This lesson follows a small designed protein of 63 residues, the binder, against its target, a STAS/SEC14 domain-containing protein from Hyphomicrobiales.

Target sequence: MFHDTEQWPYIVTLAKGPSTIEDVRAFFDSWNAWLDEGKPFIAIRRFVDEAALVHPDGAPREIKQWFQQNAERIRNQVMAMISIVPESVYEEASRMDAEKLFRVPAGTFSNVDAALHWLEDRVVRPNQLAFDRVAIRAKLET

Starting binder sequence: SISDEDLDYIFDVVESLAEKHGLSPAVVNLFFFNLLSGLFIVVSGNDEEAKEFVRDFAENFDQ

Here is the predicted structure of the unmutated complex.
């Protein structure tokens, strides 16, 4: 799992292959560091393969505890949540309305271009944000 | 706050949906993560509100 903050407020996460419990804890450490900055950000998560979506044993309880400890900061600082999933699971994954579950603009997409078009229309343009689409696309395709 | 019993209930609901609709393990985990977000960020309620939220999700999903 790889995180890139160079294009803040756009934070890119690239997940490939199965994760360990240590990868899950490193995810919490990264998010806690971003939340400690106290600045709003947009989370863009790309899951390169289906294995990247599978949680290791014990992860559900640690994720619950992490949300419980950080809900207020997440609510106040996360501007949008984007999940880019493999085509093979997109139809299933898109059956859930992510926006109802994050309380901010949120969506599930099968490809990077669709996600970035949506992000520009729903978040970038309305909030008059700077957006280096080429740079962000390159990070999502690394 | 959300109890360990409510976490187990959420997991059971998601697994039941997965069996009923043939959801892959990858999608199950994505749903579980997003439901936890909804419970702590959107609802911010007690155990009864959490159970209602999860029940409503499952009912709407079956539609």

The structures and the verdicts below are computed: each one condenses how a structure prediction model saw the interface, and none was measured in a laboratory.

### N29L

Applied to the current lead, here the starting design, N29L was predicted to disfavor binding strongly. Asn29, in the binder's helix 2, had rested against target residues Val54 and His55, in a loop. With Leu29 the model found no arrangement it trusted, so no new contacts can be read. Leucine's lack of polarity beside His55 may have been the problem. Asn29 stayed.

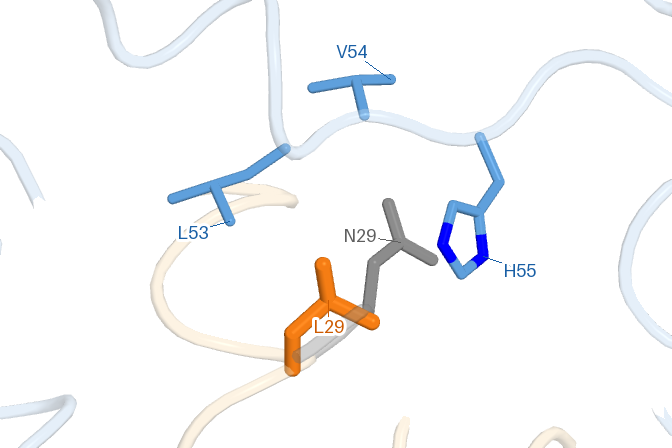
N29L, laid onto the earlier design's pose, with the old side chain in gray, the new one in orange and target residues Leu53, Val54 and His55 in blue. These views use one predicted model apiece and draw its polar contacts as dashes; a bond that most other predictions lack is treated as absent in the text.

### L7H

The L7H mutant was predicted to be less able to bind the target. Leu7, in the binder's helix 1, had lain against the target's Arg61 and Lys64, offering them a greasy surface. His7 had no reliably placed contacts. A plausible reason is that histidine, more polar and sometimes positively charged, suits two basic neighbors poorly. The substitution was dropped.

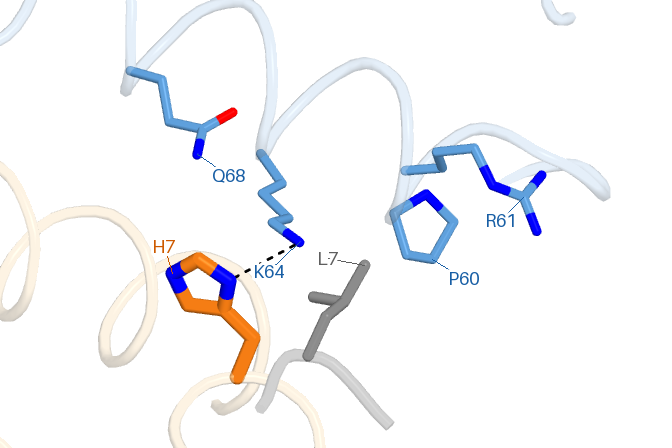
L7H, with target residues Pro60, Arg61, Lys64 and Gln68.

### H21E + G38Y + F61D

Binding to the target under H21E + G38Y + F61D was predicted to be badly impaired. In the current lead, His21 (helix 1) sat at the edge of contact with the target's Arg95, Gly38 (helix 2) shared a backbone-to-backbone hydrogen bond with Leu101, and Phe61 (helix 3) covered Arg95. None of the three new side chains could be placed with confidence. Tyrosine's bulk at Gly38 may have crowded the interface, but the mutant cannot show which substitution did the harm. All three were discarded.

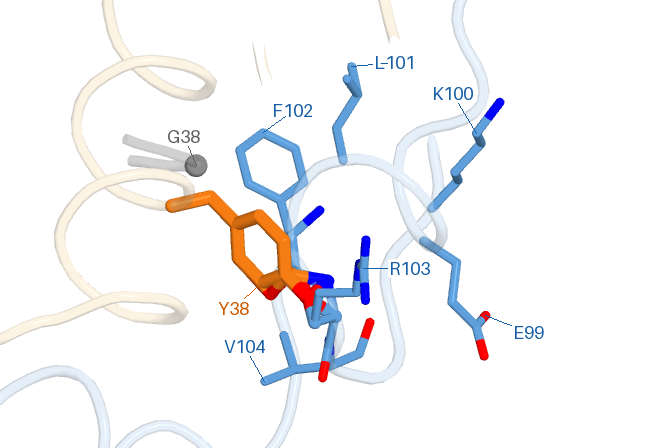
G38Y, with target residues Glu99, Lys100, Leu101, Phe102, Arg103 and Val104.

### F33Q

The predicted binding outcome for F33Q, with the current lead as the point of comparison, was a loss. Phe33, in helix 2, had been buried among the target's Phe27, Arg45, Ile63, Phe67 and Phe102. Gln33 touched only His55. New hydrogen bonds appeared elsewhere, including one from the binder's Asn34 to Arg45, yet they did not make up the difference. Presumably a polar amide is a poor substitute for an aromatic ring in so greasy a pocket. Phe33 was kept.

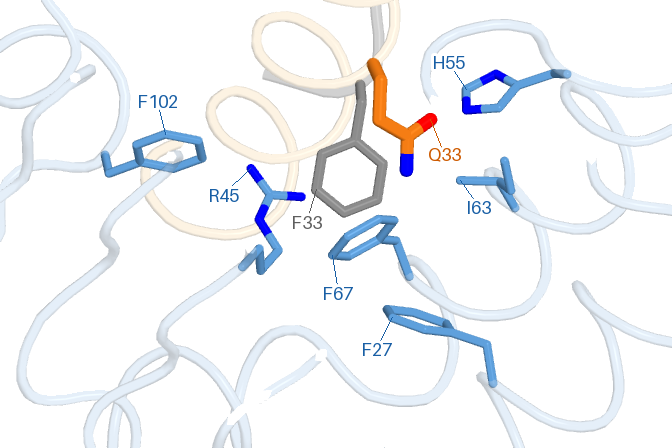
F33Q, with target residues Phe27, Arg45, His55, Ile63, Phe67 and Phe102.

### N29D + L30F

Annotation for N29D + L30F: predicted affinity-enhancing. At position 29, Asp kept the contacts with the target's Val54 and His55, and its side chain added a hydrogen bond to the backbone of His55. At position 30, also in helix 2, Leu had touched only Leu53; Phe reached Leu53, Ser83, Val85, Ala93, Met96 and Thr108. The larger aromatic ring probably filled space that leucine left open, though the pair does not divide the credit. Both substitutions were carried forward in a new current lead.

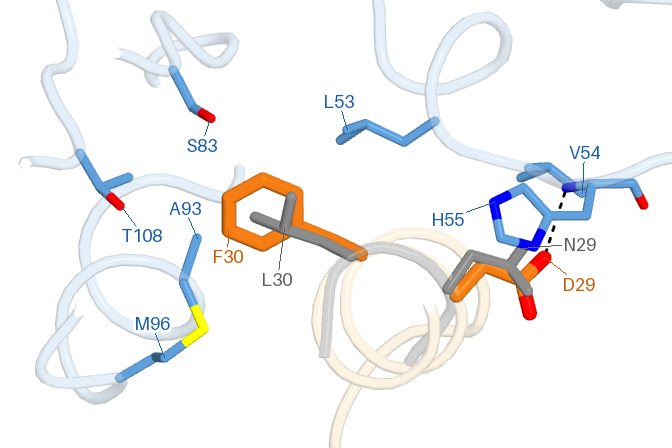
N29D + L30F, with target residues Leu53, Val54, His55, Ser83, Ala93, Met96 and Thr108.

### F32L

Applied to the current lead, F32L was predicted to be binding-neutral. Phe32, in helix 2, rested on the target's Pro60, and Leu32 did the same. Either hydrophobic side chain seems able to cover that proline. Small changes at the binder's Ile2 and Asp4, near Lys64, came with no clear effect. The current lead kept Phe32.

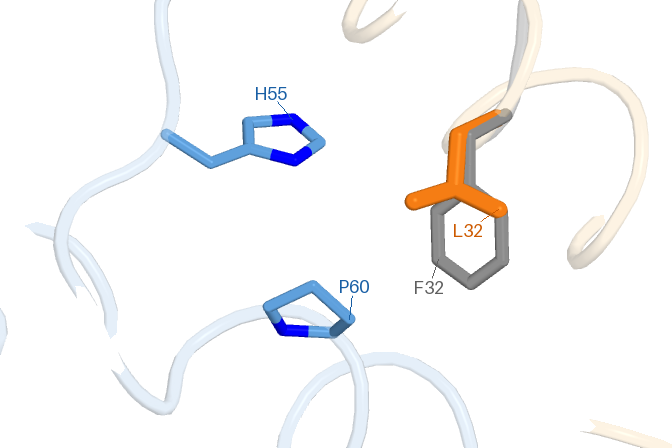
F32L, with target residues His55 and Pro60.

### V27E + N60E

The V27E + N60E mutant was predicted to be less able to bind the target. Val27, in helix 2, had touched the target's Val89 and Glu92, and Glu27 stayed beside both. Asn60, in helix 3, had grazed Lys100; Glu60 formed a salt bridge with it. That local gain did not rescue the mutant. One likely cost was the placing of Glu27 next to Glu92, where like charges repel, but the two substitutions were not separated. Neither was kept.

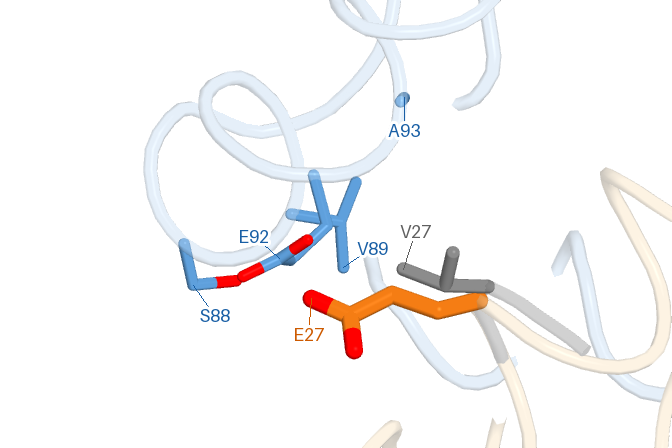
V27E, with target residues Ser88, Val89, Glu92 and Ala93.

### L35Q + F61S

Binding to the target under L35Q + F61S was predicted to be severely impaired. Leu35, in helix 2, had only brushed the target's Leu101, while Phe61, in helix 3, covered Arg95 and made a backbone hydrogen bond to it. Neither replacement settled into a trusted position. Both exchanged a hydrophobic side chain for a polar one, which may have weakened the greasy surface, but their shares cannot be told apart. The current lead was unchanged.

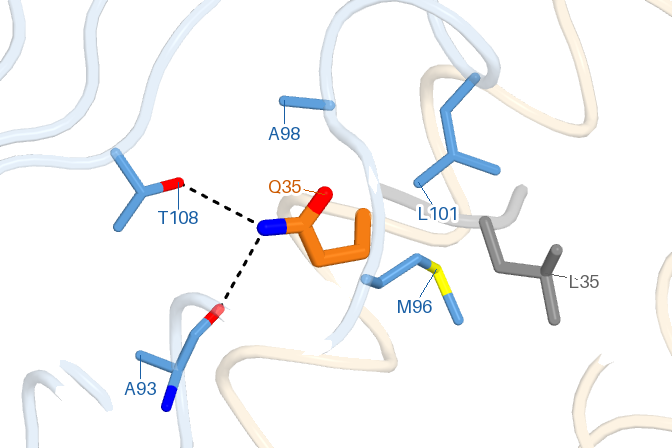
L35Q, with target residues Ala93, Met96, Ala98, Leu101 and Thr108.

### A26L + I41E

The predicted binding outcome for A26L + I41E, with the current lead as the point of comparison, was a large loss. Both positions lie in helix 2. Ala26 had touched the target's Glu50 and Leu53; Ile41 had touched Ile74 and Arg75, with a backbone hydrogen bond to Arg75. Neither new side chain had a dependable placement. Glutamate's charge may sit badly near Ile74, even with Arg75 close by, but this mutant alone could not assign the blame. Both substitutions were set aside.

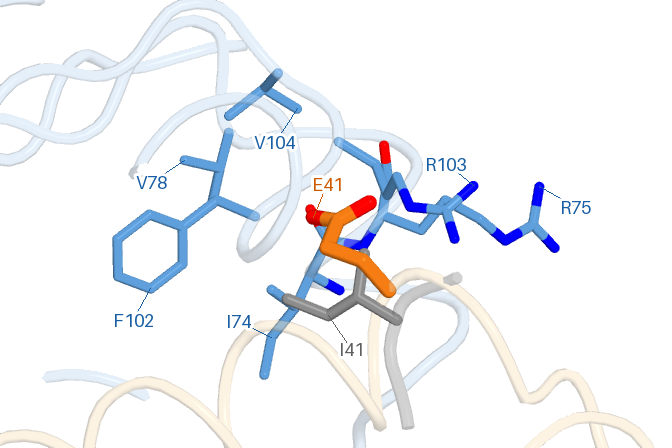
I41E, with target residues Ile74, Arg75, Val78, Phe102, Arg103 and Val104.

### G22P + L35F

Annotation for G22P + L35F: predicted strongly affinity-reducing. Gly22, in the loop before helix 2, had skimmed the target's Glu92, and Pro22 did no more. Phe35 made firmer contact with Leu101 than Leu35 had. Meanwhile, the binder's Asp29 lost its contact with His55. These modest shifts do not explain so large a drop. Proline's rigidity may have disturbed the loop, but the pair leaves this open. Neither substitution was retained.

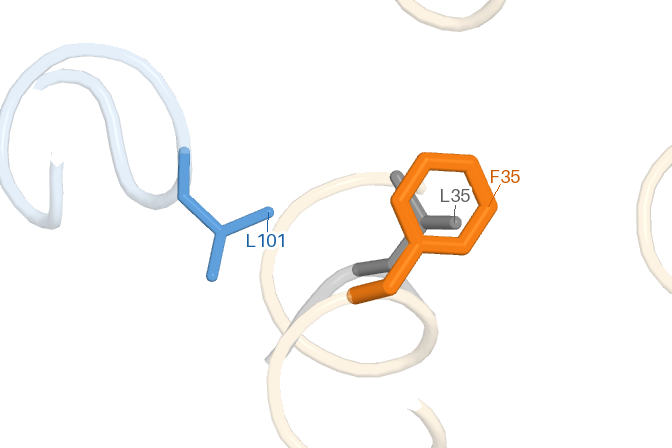
L35F, with target residue Leu101.

### F30I

Applied to the current lead, F30I was predicted to disfavor binding. Phe30 had spanned the target's Leu53, Ser83, Val85, Ala93, Met96 and Thr108, whereas Ile30 kept only Leu53. Nearby, the binder's Phe33 also lost Phe27 and Arg45. Isoleucine is hydrophobic but smaller, so it probably could not fill the same space. As a single substitution, this showed that the lead's Phe30 mattered, and it stayed.

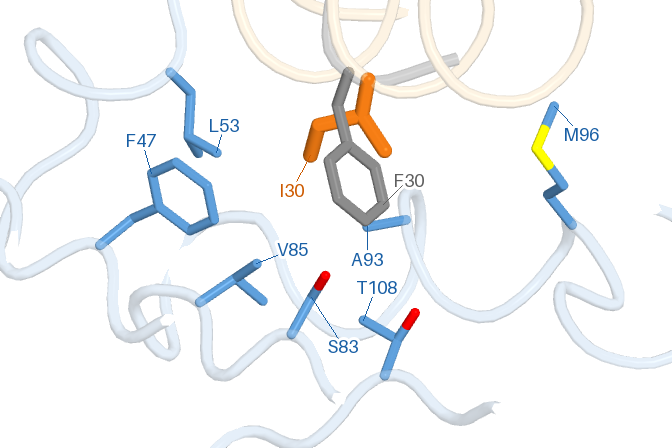
F30I, with target residues Phe47, Leu53, Ser83, Val85, Ala93, Met96 and Thr108.

### L7F + F53W

The L7F + F53W mutant was predicted to be less able to bind the target. Leu7 had touched Lys64; Phe7 touched Pro60 as well. In helix 3, Trp53 kept Phe53's contact with the target's Leu101. Away from both sites, the binder's Ser37 lost Phe102. The contacts do not account for the loss, although the bulkier rings may have fitted less well. Neither went forward.

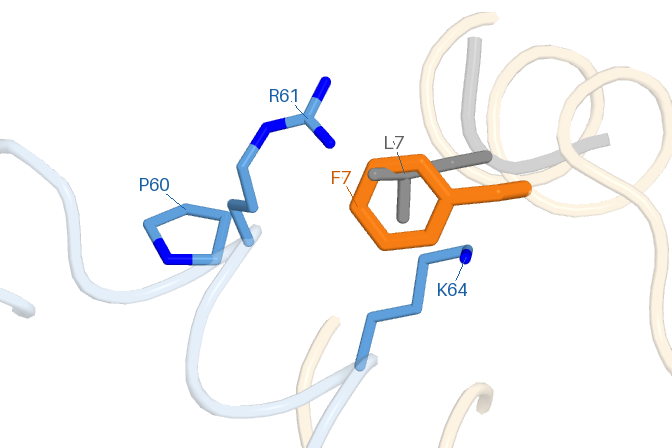
L7F, with target residues Pro60, Arg61 and Lys64.

### A26L

Binding to the target under A26L was predicted to be improved. Ala26 had touched the target's Glu50 and Leu53; Leu26 touched Glu50 and Val89. Leucine's larger hydrophobic surface may have helped, though the binder's Val27 gave up Val89 and Glu92 as it gained Ala93. The same substitution had failed beside I41E in this same lead, which now points to I41E as the source of that loss. A26L joined the current lead.

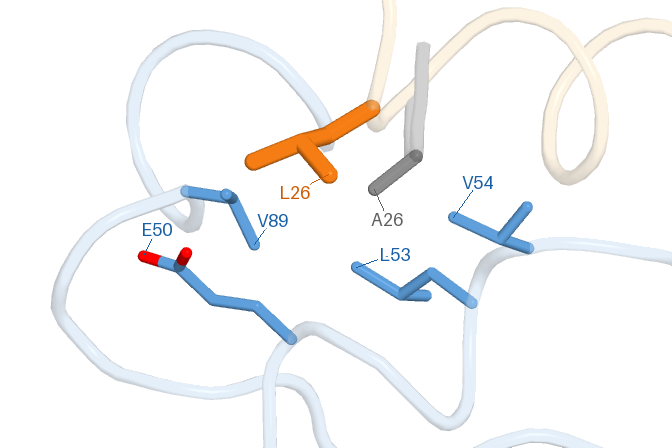
A26L, with target residues Glu50, Leu53, Val54 and Val89.

### D4E + F40D

The predicted binding outcome for D4E + F40D, with the current lead as the point of comparison, was a large loss. Asp4, in helix 1, had formed salt bridges with the target's Arg61 and Lys64. Phe40, in helix 2, had covered Lys64, Phe67 and Gln68. Neither replacement was confidently placed. Glutamate keeps the charge at position 4, so aspartate's polarity near Phe67 is the likelier fault, but that remains unproven. Both were rejected.

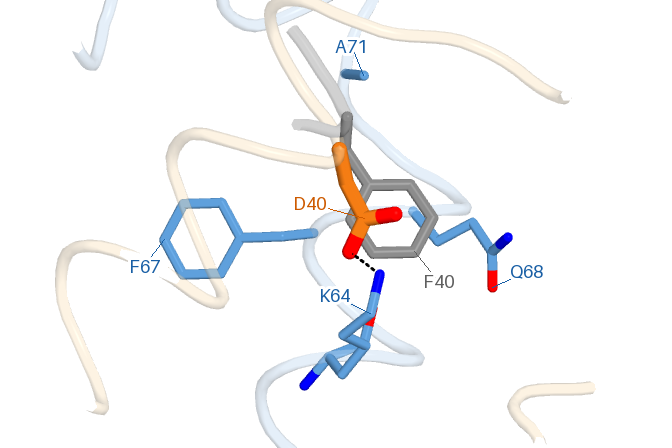
F40D, with target residues Lys64, Phe67, Gln68 and Ala71.

### D8N

Annotation for D8N: predicted affinity-reducing. Asp8, in helix 1, had no steady contact with the target in the current lead, and neither did Asn8. Elsewhere, the binder's Phe33 lost Phe67 and Leu36 lost Lys64. No direct contact explains the result; losing a negative charge on a helix that faces Arg61 and Lys64 may have played a part. Asp8 remained.

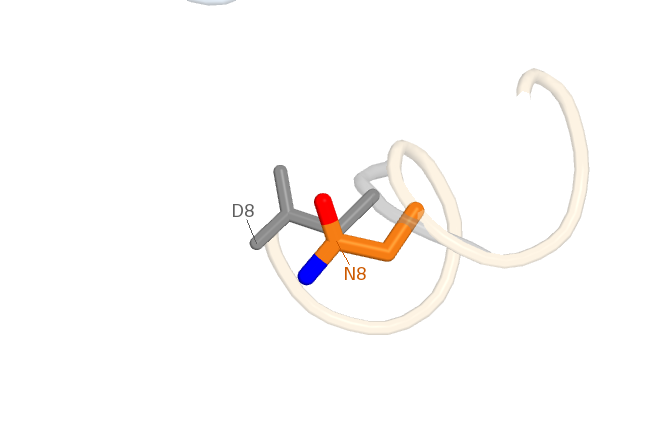
D8N, with no target residue close enough to be drawn.

### L23F + L26A + N60Q

Applied to the current lead, L23F + L26A + N60Q was predicted to favor binding. Leu23, in the loop before helix 2, had touched the target's Glu92; Phe23 reached Arg95 too. Ala26, now restored, returned to Glu50 and Leu53. In helix 3, Gln60's side chain formed a hydrogen bond to the backbone of Asp97, where Asn60 had only grazed the area. The longer side chains at 23 and 60 probably extended the binder's reach, but the three effects were not separated. All were carried forward.

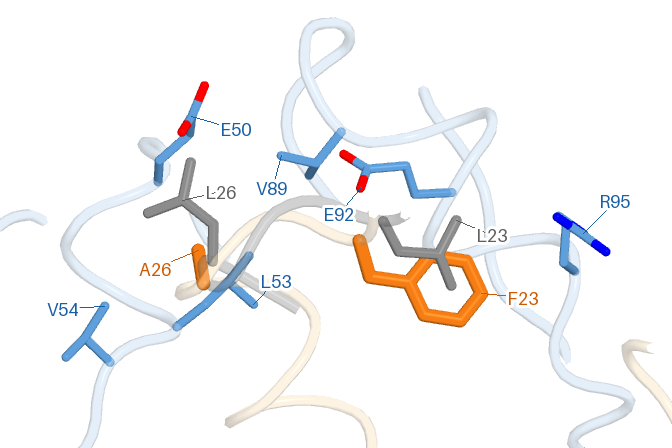
L23F + L26A, with target residues Glu50, Leu53, Val54, Val89, Glu92 and Arg95.

### F40I

The F40I mutant was predicted to be better able to bind the target. Ile40 kept all of Phe40's side-chain neighbors: Lys64, Phe67 and Gln68. The backbone hydrogen bond from position 40 to Arg75 was gone, while the binder's Ile41 gained Phe67 and Phe102. The smaller, still hydrophobic side chain may simply have fitted better. F40I entered the current lead.

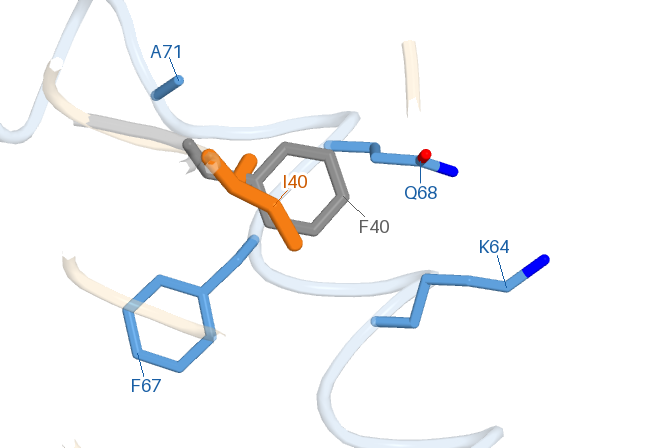
F40I, with target residues Lys64, Phe67, Gln68 and Ala71.

### L7F + S37A

Binding to the target under L7F + S37A was predicted to be impaired. Phe7 kept Pro60 and Lys64 and added Arg61; Ala37, in helix 2, kept Ser37's contact with Phe67 and added Phe102. Elsewhere, the binder's Phe23 lost Arg95 and Ile41 lost Phe102. Those distant losses may have outweighed the local gains, but the contacts do not settle it. Neither substitution was kept.

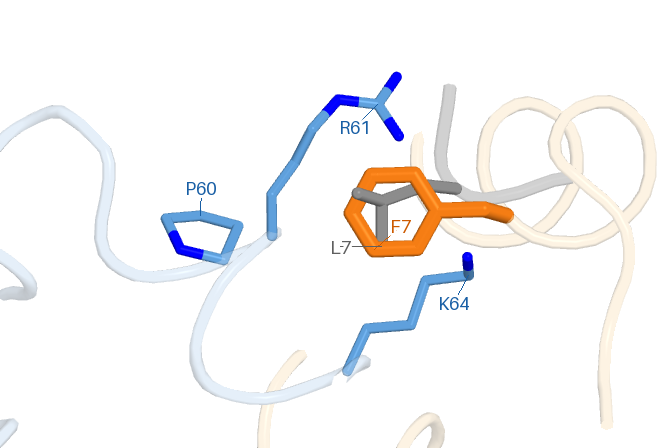
L7F, with target residues Pro60, Arg61 and Lys64.

### The final design

The best design was the F40I mutant, predicted to bind far better than the start. It differed by L23F, N29D, L30F, F40I and N60Q; position 26 was alanine again.

Final binder sequence: SISDEDLDYIFDVVESLAEKHGFSPAVVDFFFFNLLSGLIIVVSGNDEEAKEFVRDFAEQFDQ

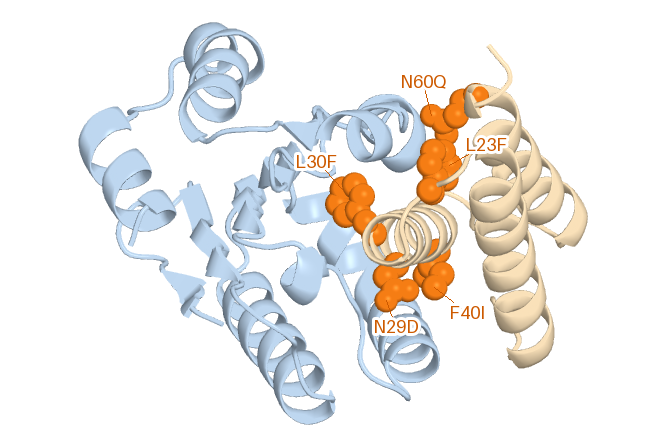
The whole final complex, with the target in pale blue, the binder in pale orange and the side chains that differ from the start as orange spheres.

### What this target wants from a binder

The predictions favor a helix 2 with a broad hydrophobic face. Positions 30 and 33 called for phenylalanine: isoleucine at 30 and glutamine at 33 each lost ground alone. Position 41 favored isoleucine over glutamate. Position 40 did better with isoleucine than phenylalanine; aspartate there failed, though alongside D4E. Position 32 accepted phenylalanine or leucine, and position 26 remained unsettled between alanine and leucine.

Beside His55, position 29 favored a polar side chain. Leucine failed there, while aspartate succeeded together with L30F. Helix 1 appears to need leucine at 7, since histidine failed alone and phenylalanine failed twice in company. It also favored acidic residues facing Arg61 and Lys64: D8N was a loss, while position 4 was tested only in a pair. At the edges, Phe23 and Gln60 look promising, but they arrived together.

What to avoid, on these predictions, is polarity or charge in the greasy center of helix 2, and probably a negative charge at 27, near Glu92. Changes at 22, 35, 38 and 61 appeared only in failing combinations, so caution there is reasonable but unproven.